# Tuning an antibody against GroES, mutation by mutation

A lysine on the surface of the co-chaperonin GroES sits ringed by acidic side chains from our starting antibody's heavy and light chains. Around it, the target offers a mix of strands and loops, charges and hydrophobic patches. Every structure and binding effect here is computed rather than measured, so even the most believable remains a prediction.

The GroES target: MAAISINVSTVKPLGDRVFVKVSPAEEKTAGGILLPDNAKEKPQIGEVVQVGPGKRNDDGTYSPVEVKVGDKVLYSKYAGTDIKLGGDDYVLLTEKDILASVA

The starting antibody Fv: VH: EVQLQQSGAELVKPGSSVKISCKTSGDTSTYYDMNWVKQSHGKSLEWIGNILPYFGITRYNQKFKGKATLTVDKSSSTAYIQLNSLTSEDSAVYYCAREVYFFSSSGRYAMAYWGQGTTLTVSS VL: DIVMTQSPASLSASVGDTVTITCRASEFINNYVTWYQQKQGGSPQLLVYAASNLADAVPSRFSGSGSGTQFSLKINRLQPEDFGTYYCQHEGYSSEAFGGGTKLEIK

Here is the predicted structure of the unmutated complex.
């Protein structure tokens, strides 16, 4: 197991990256979500715990990430980089990997 | 402790439909895929499809599209498979199986919890 | 779609033997292989995930190995409770496949 000196609150994703906790605490859903007809994506649910500043555009401006800390998100199941931190499991995604969110 | 309890054996006539249930007890999380798997006598396991209960999203093996319909009742923690237009080729044991997450170099899910199986016999 | 080819289809062995079961993928699948055990009259049970990681409570006499297209499950010092059928499985980005199974019988 890696050292546990890093707190999740100090992780700052770069660019359009989003730090997501795998298998969030259960809560009641607000309702179903309809996905685009994309048979290639295996979905999984997680909770956003940190967000980056957004993708840098060609003109030097930033397109902010559209999800916020605390959102439940549906993401591409095996996308991103898996990270274990403080005994919990996380995945570092790009915004492209996030299929939908529920506030 | 997670347990999956399936409905009992079914003996049905060709052309009918059947609905098999799979009730989860213990950790009833809606965040893990519920898979359905067919095992014909003397044959391997075949993946039918899965459902992600939180969103109700289904994925099907192309072979079973039109044959199987997966649903879930989140309030009762029960998943269902409905099989239509039954023939003798549908006679098999049907399992539900729930995935869990395992941390590794790339993170994996695997079917860690299995129901006891439901035997379906289609005979004239 | 990816095809998982498992061999042998059946295997006779004695208590105390060491056996190896193989599974070949039709294309490169990294280490995305899972192994299941199904005892007579029972449901499949998870043995190995990500090619080489033992599931909880699985005895250390089981081991999985391989990457790419060739994978193996090895069972040392067979015990009476190890007889049954073993399945490999690939779950990847766009496909789900089980191998044909290996029936391990007492000699």
């Amino acid at each position: 197991m890696a050292a546990i000196s890093i707190n999740v609150s100090t992780v700052k994703p770069l660019g359009d990256r989003v730090f997501v906790k795998v298998s969030p605490a259960e809560e009641k859903t607000a309702g179903g979500i309809l996905l685009p007809d994309n048979a290639k994506e295996k979905p999984q649910i997680g909770e956003v715990v940190q967000v980056g500043p957004g993708k840098r555009n060609d003109d030097g401006t930033y397109s902010p990430v559209e999800v916020k800390v605390g959102d439940k998100v549906l993401y591409s199941k095996y996308a991103g980089t898996d990270i274990k931190l403080g005994g919990d499991d996380y995945v570092l995604l790009t915004e492209k990997d996030i299929l939908a969110s529920v506030a | 402790e997670v347990q999956l309890q399936q409905s009992g054996a079914e003996l049905v006539k060709p052309g009918s439909s059947v609905k098999i249930s799979c009730k989860t007890s213990g950790d009833t999380s809606t965040y893990y895929d519920m898979n359905w798997v067919k095992q014909s006598h003397g044959k391997s396991l075949e993946w039918i499809g899965n459902i992600l209960p939180y969103f109700g999203i289904t994925r099907y093996n192309q072979k079973f599209k039109g044959k199987a319909t997966l649903t879930v009742d989140k309030s009762s923690s029960t998943a269902y498979i409905q099989l239509n237009s039954l023939t003798s080729e549908d006679s098999a044991v049907y399992y539900c199986a729930r995935e869990v997450y395992f941390f590794s170099s790339s993170g994996r899910y695997a079917m860690a919890y299995w129901g006891q199986g439901t035997t379906l016999t289609v005979s004239s | 779609d990816i095809v998982m080819t498992q061999s042998p289809a059946s295997l006779s062995a004695s208590v105390g033997d060491t056996v190896t079961i193989t599974c070949r993928a039709s294309e490169f699948i990294n280490n995305y292989v899972t192994w299941y055990q199904q005892k007579q009259g029972g449901s499949p049970q998870l043995l190995v995930y990500a090619a080489s990681n033992l599931a909880d409570a699985v005895p250390s006499r089981f081991s999985g190995s391989g990457s790419g297209t060739q994978f193996s499950l090895k069972i040392n010092r067979l015990q009476p409770e190890d007889f049954g059928t073993y399945y490999c499985q690939h779950e990847g980005y766009s496909s789900e496949a089980f191998g044909g199974g290996t029936k391990l019988e007492i000699k």

Residues are numbered sequentially along each chain, not by an antibody scheme. Each round mutates the parent, the best design so far, and is compared with it.

## Round 1: heavy F103L

Can leucine stand in for phenylalanine in CDR-H3?

Prediction: F103L ranks lower and is dropped. Heavy Phe103 lies against target Asp82, Ile83 and Lys84, while the mutant cannot be placed reliably. A flat ring probably covers this strand better than a smaller, branched side chain.

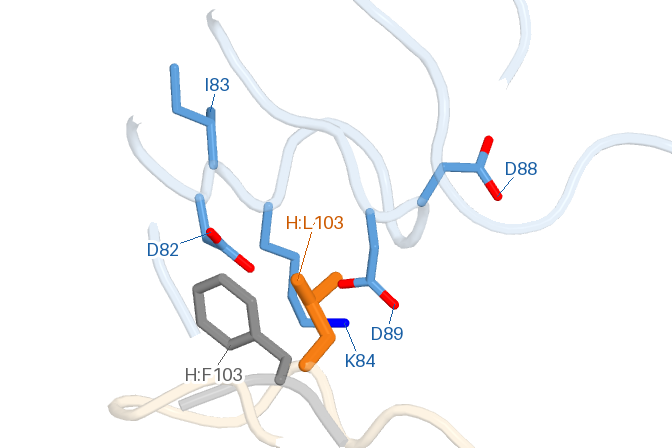
Heavy F103L is laid onto the parent's pose, with the old side chain gray, the new one orange and target residues, including Asp82, Ile83 and Lys84, blue. Only one of the repeated predictions is pictured each time, with dashes for its possible hydrogen bonds; the description keeps to bonds found in a majority of the models.

## Round 2: heavy Y31G and Y32K

What if neighboring CDR-H1 tyrosines become glycine and lysine?

Prediction: The pair is predicted to be harmful, so the parent stays. Heavy Tyr31 covers target Pro24, Ala25, Glu26 and Ile45 and hydrogen-bonds to the nearby backbone, while heavy Tyr32 bonds to target Ser23. The mutant has no dependable pose. Losing these contacts may explain that, but the blame cannot be divided.

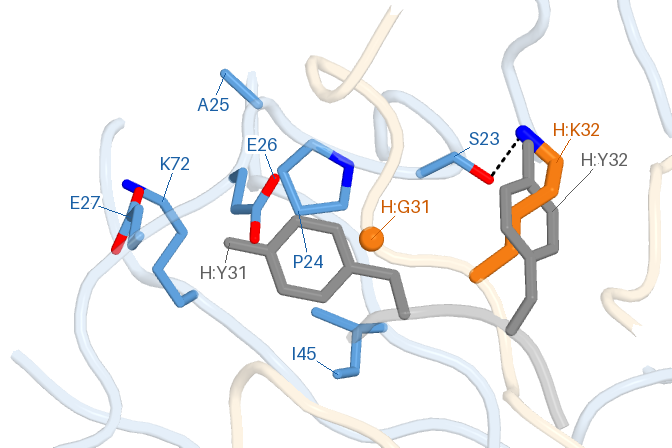
Heavy Y31G and Y32K appear beside target Ser23 through Glu27 and Ile45.

## Round 3: light G92S

How does a small polar side chain fare in place of this CDR-L3 glycine?

Prediction: G92S ranks about the same and is not kept. The hydrogen bond to target Lys42 comes from the residue's backbone, and serine preserves it. Light Tyr93 and heavy Arg59 pick up contacts without an evident payoff.

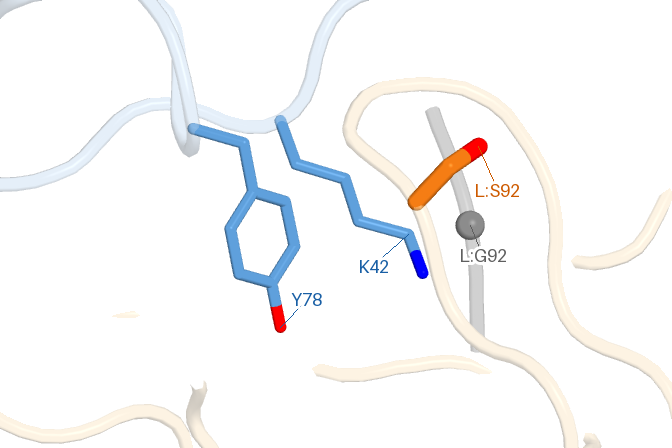
Light G92S is shown with target Lys42 and Tyr78.

## Round 4: heavy F55R and light E91R

What do arginines do in CDR-H2 and CDR-L3?

Prediction: Together they bring a predicted loss and are discarded. Heavy Phe55 nestles among target Ile33, Ile45, Leu74 and Val102, and light Glu91 forms salt bridges with target Lys42 and Lys77. No trustworthy pose emerges afterward. A charge in the hydrophobic patch could be responsible, as could repulsion from the lysines.

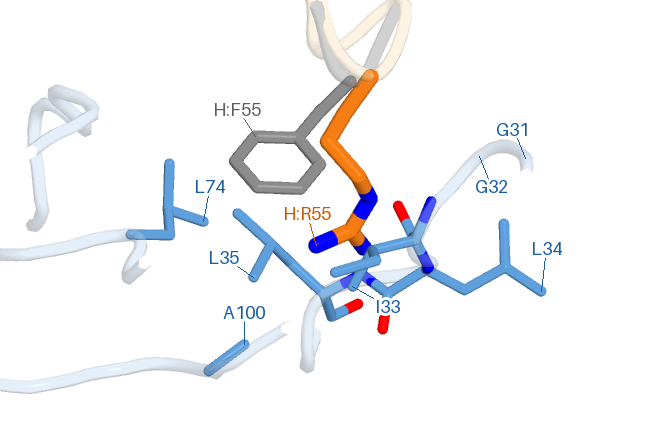
Heavy F55R is overlaid on the parent's pose near target Ile33, Leu35 and Leu74.

## Round 5: heavy R59N and light G92I

What happens when a CDR-H2 arginine shortens to asparagine and the CDR-L3 glycine grows to isoleucine?

Prediction: The combination is predicted to be harmless, and the parent is retained. Heavy Arg59 rests on target Lys42, whereas asparagine only grazes it and Pro43. Light Ile92 loses steady contact, but light Ser94 gains a backbone bond to target Lys40 and light Glu96 settles against Lys42, perhaps compensating.

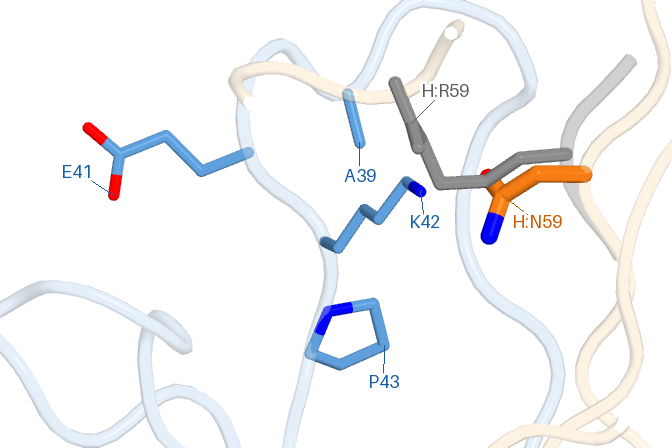
Heavy R59N is drawn with target Glu41, Lys42 and Pro43.

## Round 6: light Y32R

How does arginine compare with tyrosine in CDR-L1?

Prediction: Y32R ranks higher and becomes the parent. Light Tyr32 has no steady target contact, but arginine reaches target Tyr78, plausibly because its flat, positive tip suits an aromatic ring. Light Tyr93 also gains contact with that ring and a backbone bond to target Lys42. The predicted gain comes even though light Glu91 loses its salt bridges.

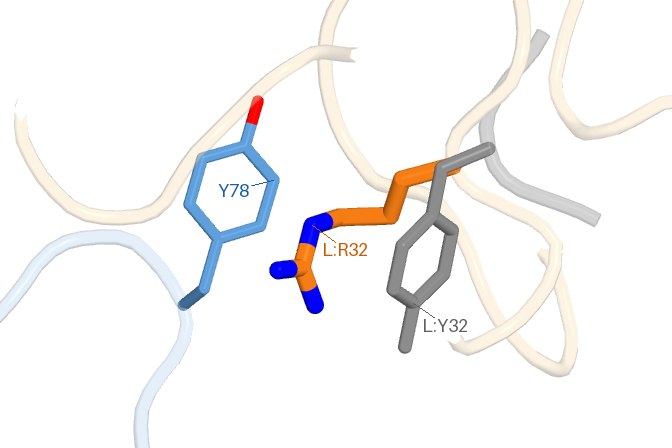
Light Y32R is shown beside target Tyr78.

## Round 7: heavy F55Y

What does adding a hydroxyl to this CDR-H2 ring do?

Prediction: F55Y causes a large predicted loss and is set aside. Heavy Phe55 sits in the hydrophobic patch and shares a backbone hydrogen bond with target Ile33, while the mutant's placement is uncertain. With the surrounding loop as it stands, the hydroxyl may lack room or a polar partner.

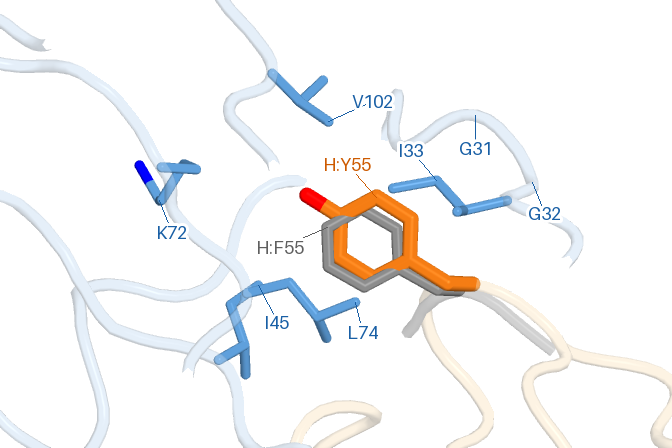
Heavy F55Y is laid onto the parent's pose among target Ile33, Ile45, Leu74 and Val102.

## Round 8: heavy S29D and I57A

What comes of an aspartate in CDR-H1 and an alanine in CDR-H2?

Prediction: This variant ranks far lower, leaving the parent in place. Heavy Ser29 only brushes target Glu26, while heavy Ile57 presses against target Ile33, Leu35 and Leu74. The mutant yields no reliable pose. Alanine may leave a hydrophobic gap, and aspartate may repel Glu26, but neither is tested alone.

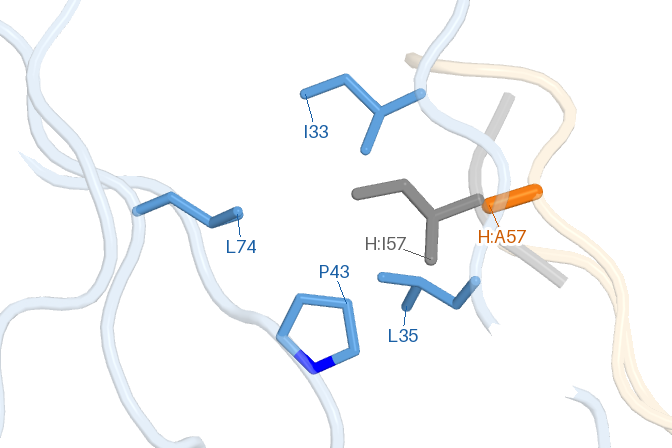
Heavy I57A appears with target Ile33, Leu35, Pro43 and Leu74.

## Round 9: heavy L52I and F55Y

How does tyrosine at heavy 55 fare alongside a nearby leucine-to-isoleucine swap?

Prediction: The pair is predicted to be very harmful and is dropped. In the parent, heavy Leu52 touches target Gln44 and heavy Phe55 occupies the hydrophobic patch. Neither replacement can be positioned with confidence. Since F55Y alone already ranks far lower, we learn only that L52I does not rescue it.

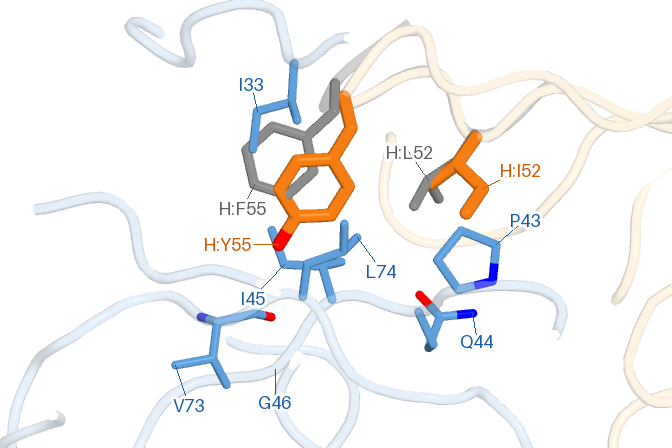
Heavy L52I and F55Y are overlaid on the parent's pose near target Ile33, Gln44, Ile45 and Leu74.

## Round 10: light S94F

Does a bulky ring in place of this CDR-L3 serine change anything?

Prediction: S94F ranks level with the parent, which stays. Serine skims target Lys40, Glu41 and Lys42, and phenylalanine leans more fully on the first two. Meanwhile, heavy Tyr54 loses contact with target Ala30. The changes may cancel, or this charged loop may offer a ring little.

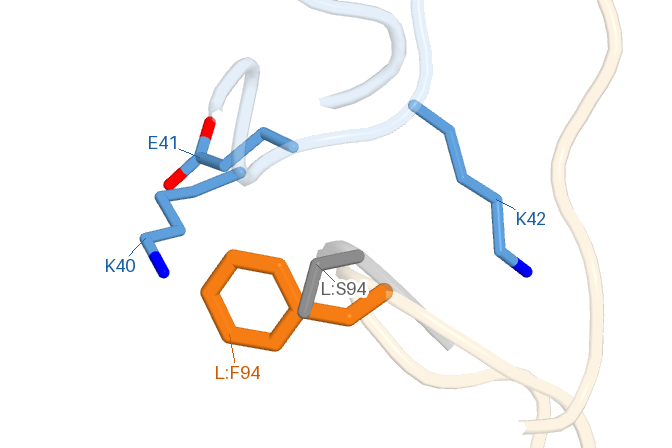
Light S94F is drawn beside target Lys40, Glu41 and Lys42.

## Round 11: heavy F103L and Y109F

What if CDR-H3 gives up a ring at one position and a hydroxyl at another?

Prediction: The predicted loss is large, and neither mutation is kept. Heavy Phe103 covers target Asp82 through Lys84, and heavy Tyr109 meets target Gln44 and Lys77. The mutant's pose is unresolved. F103L ranked lower in an earlier parent, so the cost of Y109F itself is unknown.

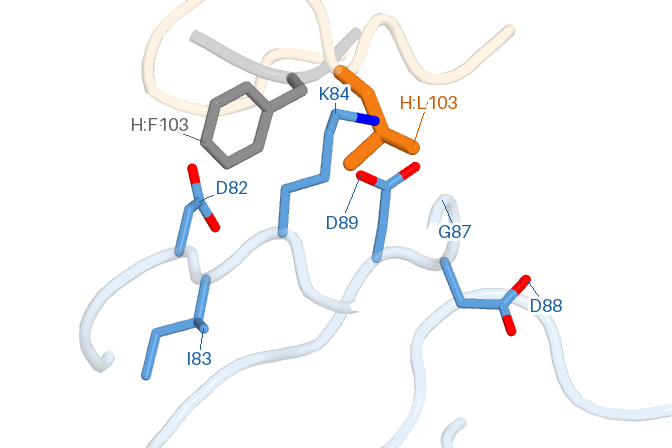
Heavy F103L is superimposed on the parent's pose by target Asp82, Ile83 and Lys84.

## Round 12: heavy L52A

Can alanine do this CDR-H2 leucine's job?

Prediction: L52A ranks far lower and is discarded. Heavy Leu52 rests against target Gln44, and trimming it leaves no convincing pose. That contact alone hardly explains so large an effect, so leucine may also support its own loop.

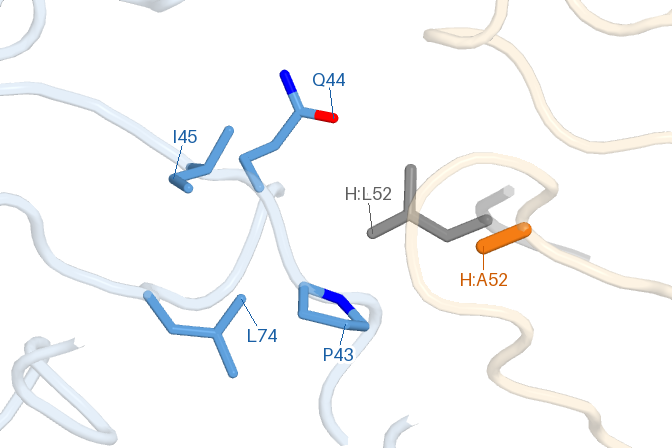
Heavy L52A is shown with target Pro43, Gln44, Ile45 and Leu74.

## Round 13: heavy Y31E

How does glutamate serve in place of this CDR-H1 tyrosine?

Prediction: Y31E is predicted to be strongly harmful, so the parent stands. Heavy Tyr31 spreads across target Ser23 through Glu26 and Ile45, bonding to the Ala25 backbone. The mutant cannot be placed dependably. Like glycine in round 2, glutamate probably lacks the needed surface, and target Glu26 may also repel it.

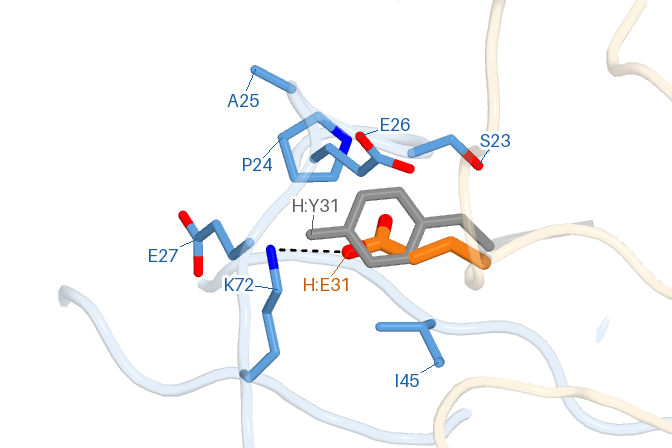
Heavy Y31E appears beside target Ser23 through Glu27 and Ile45.

## Round 14: heavy Y101F

What follows from removing this CDR-H3 tyrosine's hydroxyl?

Prediction: A large predicted loss rules out Y101F. Heavy Tyr101 contacts target Val22 and Asp89 and hydrogen-bonds to Asp82. Phenylalanine keeps the ring yet gives no reliable pose, suggesting that a polar link to Asp82 matters.

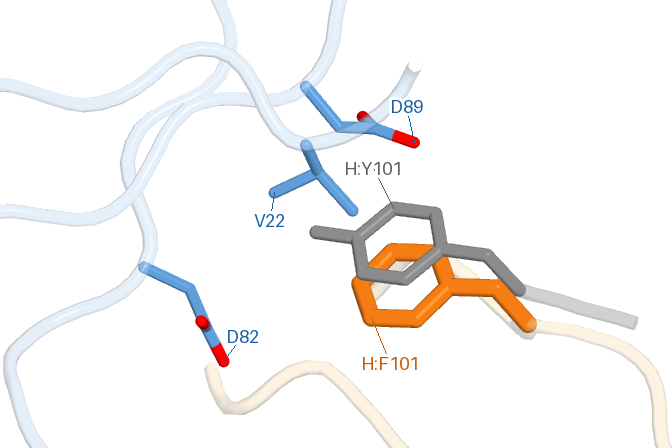
Heavy Y101F is drawn with target Val22, Asp82 and Asp89.

## Round 15: heavy Y101R and light Y93S

What if the same tyrosine becomes arginine while one in CDR-L3 becomes serine?

Prediction: The pair ranks far higher and becomes the parent. Heavy Arg101 still touches target Val22 and replaces the hydrogen bond to Asp82 with a salt bridge. Light Ser93 gives up contact with target Glu41 and Tyr78 but keeps the backbone bond to Lys42. Elsewhere, heavy Tyr54 takes over the bond to target Ala25 from heavy Tyr31.

The salt bridge is an appealing explanation that fits round 14, although neither mutation is tested alone.

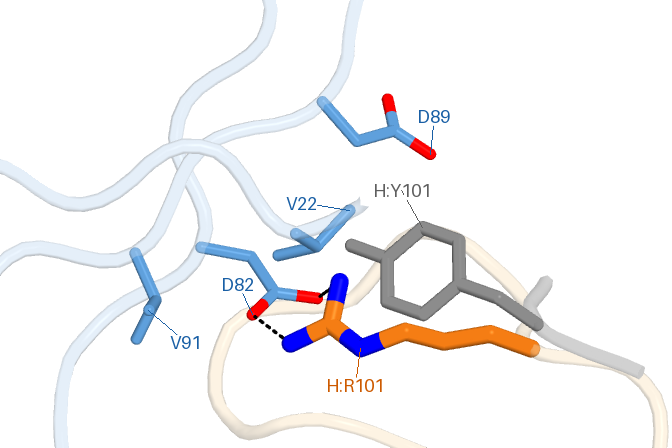
Heavy Y101R is shown among target Val22, Asp82, Asp89 and Val91.

## Round 16: heavy T30D and light R32Y

What happens when CDR-H1 takes an aspartate and light 32 returns to tyrosine?

Prediction: These mutations rank far lower and are not carried forward. Heavy Thr30 touches and hydrogen-bonds to target Glu26, and light Arg32 lies against target Tyr78. Neither replacement holds a steady contact. Undoing round 6 probably costs something, and repulsion between aspartate and Glu26 may add to it.

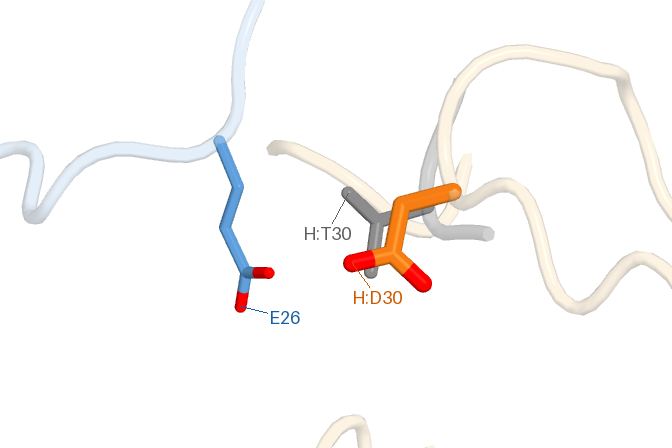
Heavy T30D appears next to target Glu26.

## Round 17: heavy F55Y and G56Y

How do two new tyrosines fare side by side in CDR-H2?

Prediction: Together they are predicted to be helpful, and both are kept. Heavy Tyr55 retains phenylalanine's contacts with target Ile33, Ile45 and Val102, leaves Leu74, reaches Ala30 and hydrogen-bonds to Glu27. Heavy Tyr56 lies over target Gly31 and Gly32, where glycine made no steady contact. Heavy Lys74, in the framework, also bonds to the target Glu27 backbone.

F55Y ranks far lower in rounds 7 and 9, so context matters. Its new neighbor may help the hydroxyl find a partner, though this parent also carries the round 15 mutations.

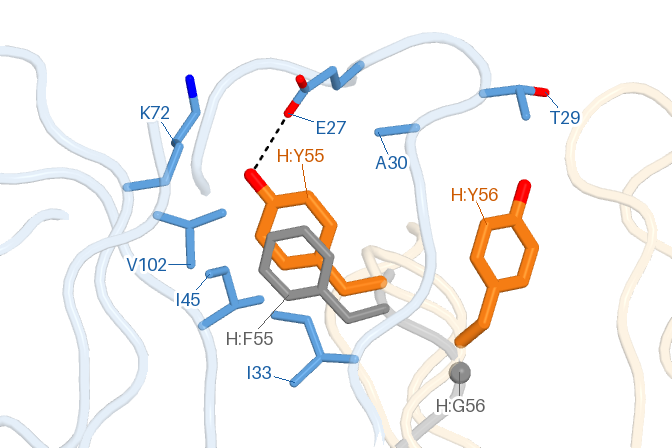
Heavy F55Y and G56Y are drawn with target Glu27, Ala30, Ile33, Ile45 and Val102.

## The resulting design

The best design overall carries heavy F55Y, G56Y and Y101R with light Y32R and Y93S. It ranks far higher than the start, and its interface is predicted with confidence.

Its sequence: VH: EVQLQQSGAELVKPGSSVKISCKTSGDTSTYYDMNWVKQSHGKSLEWIGNILPYYYITRYNQKFKGKATLTVDKSSSTAYIQLNSLTSEDSAVYYCAREVRFFSSSGRYAMAYWGQGTTLTVSS VL: DIVMTQSPASLSASVGDTVTITCRASEFINNRVTWYQQKQGGSPQLLVYAASNLADAVPSRFSGSGSGTQFSLKINRLQPEDFGTYYCQHEGSSSEAFGGGTKLEIK

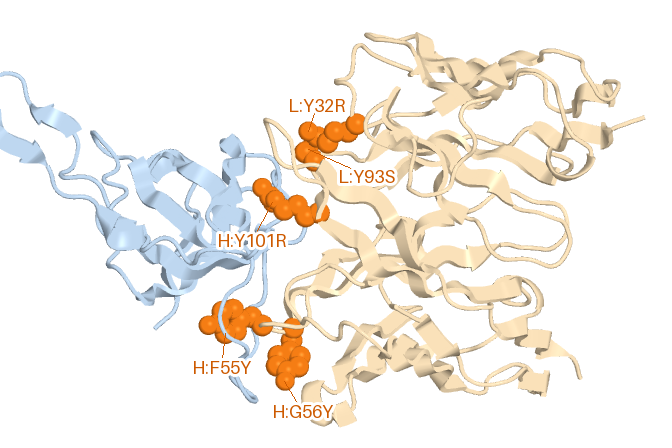
The whole final complex shows the target in pale blue and the binder in pale orange, with side chains that differ from the start as orange spheres.

## What GroES wants from a binder

The predictions favor substantial hydrophobic side chains in CDR-H2: heavy Leu52 against target Gln44 and Ile45, heavy Ile57 against target Ile33, Leu35 and Leu74, and a ring at heavy 55. Tyrosine is favored there only in the design that also has heavy Tyr56. Rings are likewise preferred at heavy 31, over target Ser23 and Pro24, and at heavy 103, along target Asp82 through Lys84.

Around these, the favored designs match polar partners. Heavy 101 offers target Asp82 a hydrogen-bond donor, arginine in the best design. Light Arg32 meets target Tyr78, and heavy Thr30 bonds to target Glu26. Heavy Asp33 and Glu99 pair with target Lys77, and light Glu96 with target Lys42, though no round tests those acids. Light 92 through 94 are more forgiving, and added bulk there brings no predicted gain.

The predictions argue against shrinking the hydrophobic contacts or leaving target Asp82 without a partner. With less certainty, since the evidence comes mostly from paired mutations, they also disfavor acids near target Glu26 and a charge in the patch around target Ile33 and Ile45.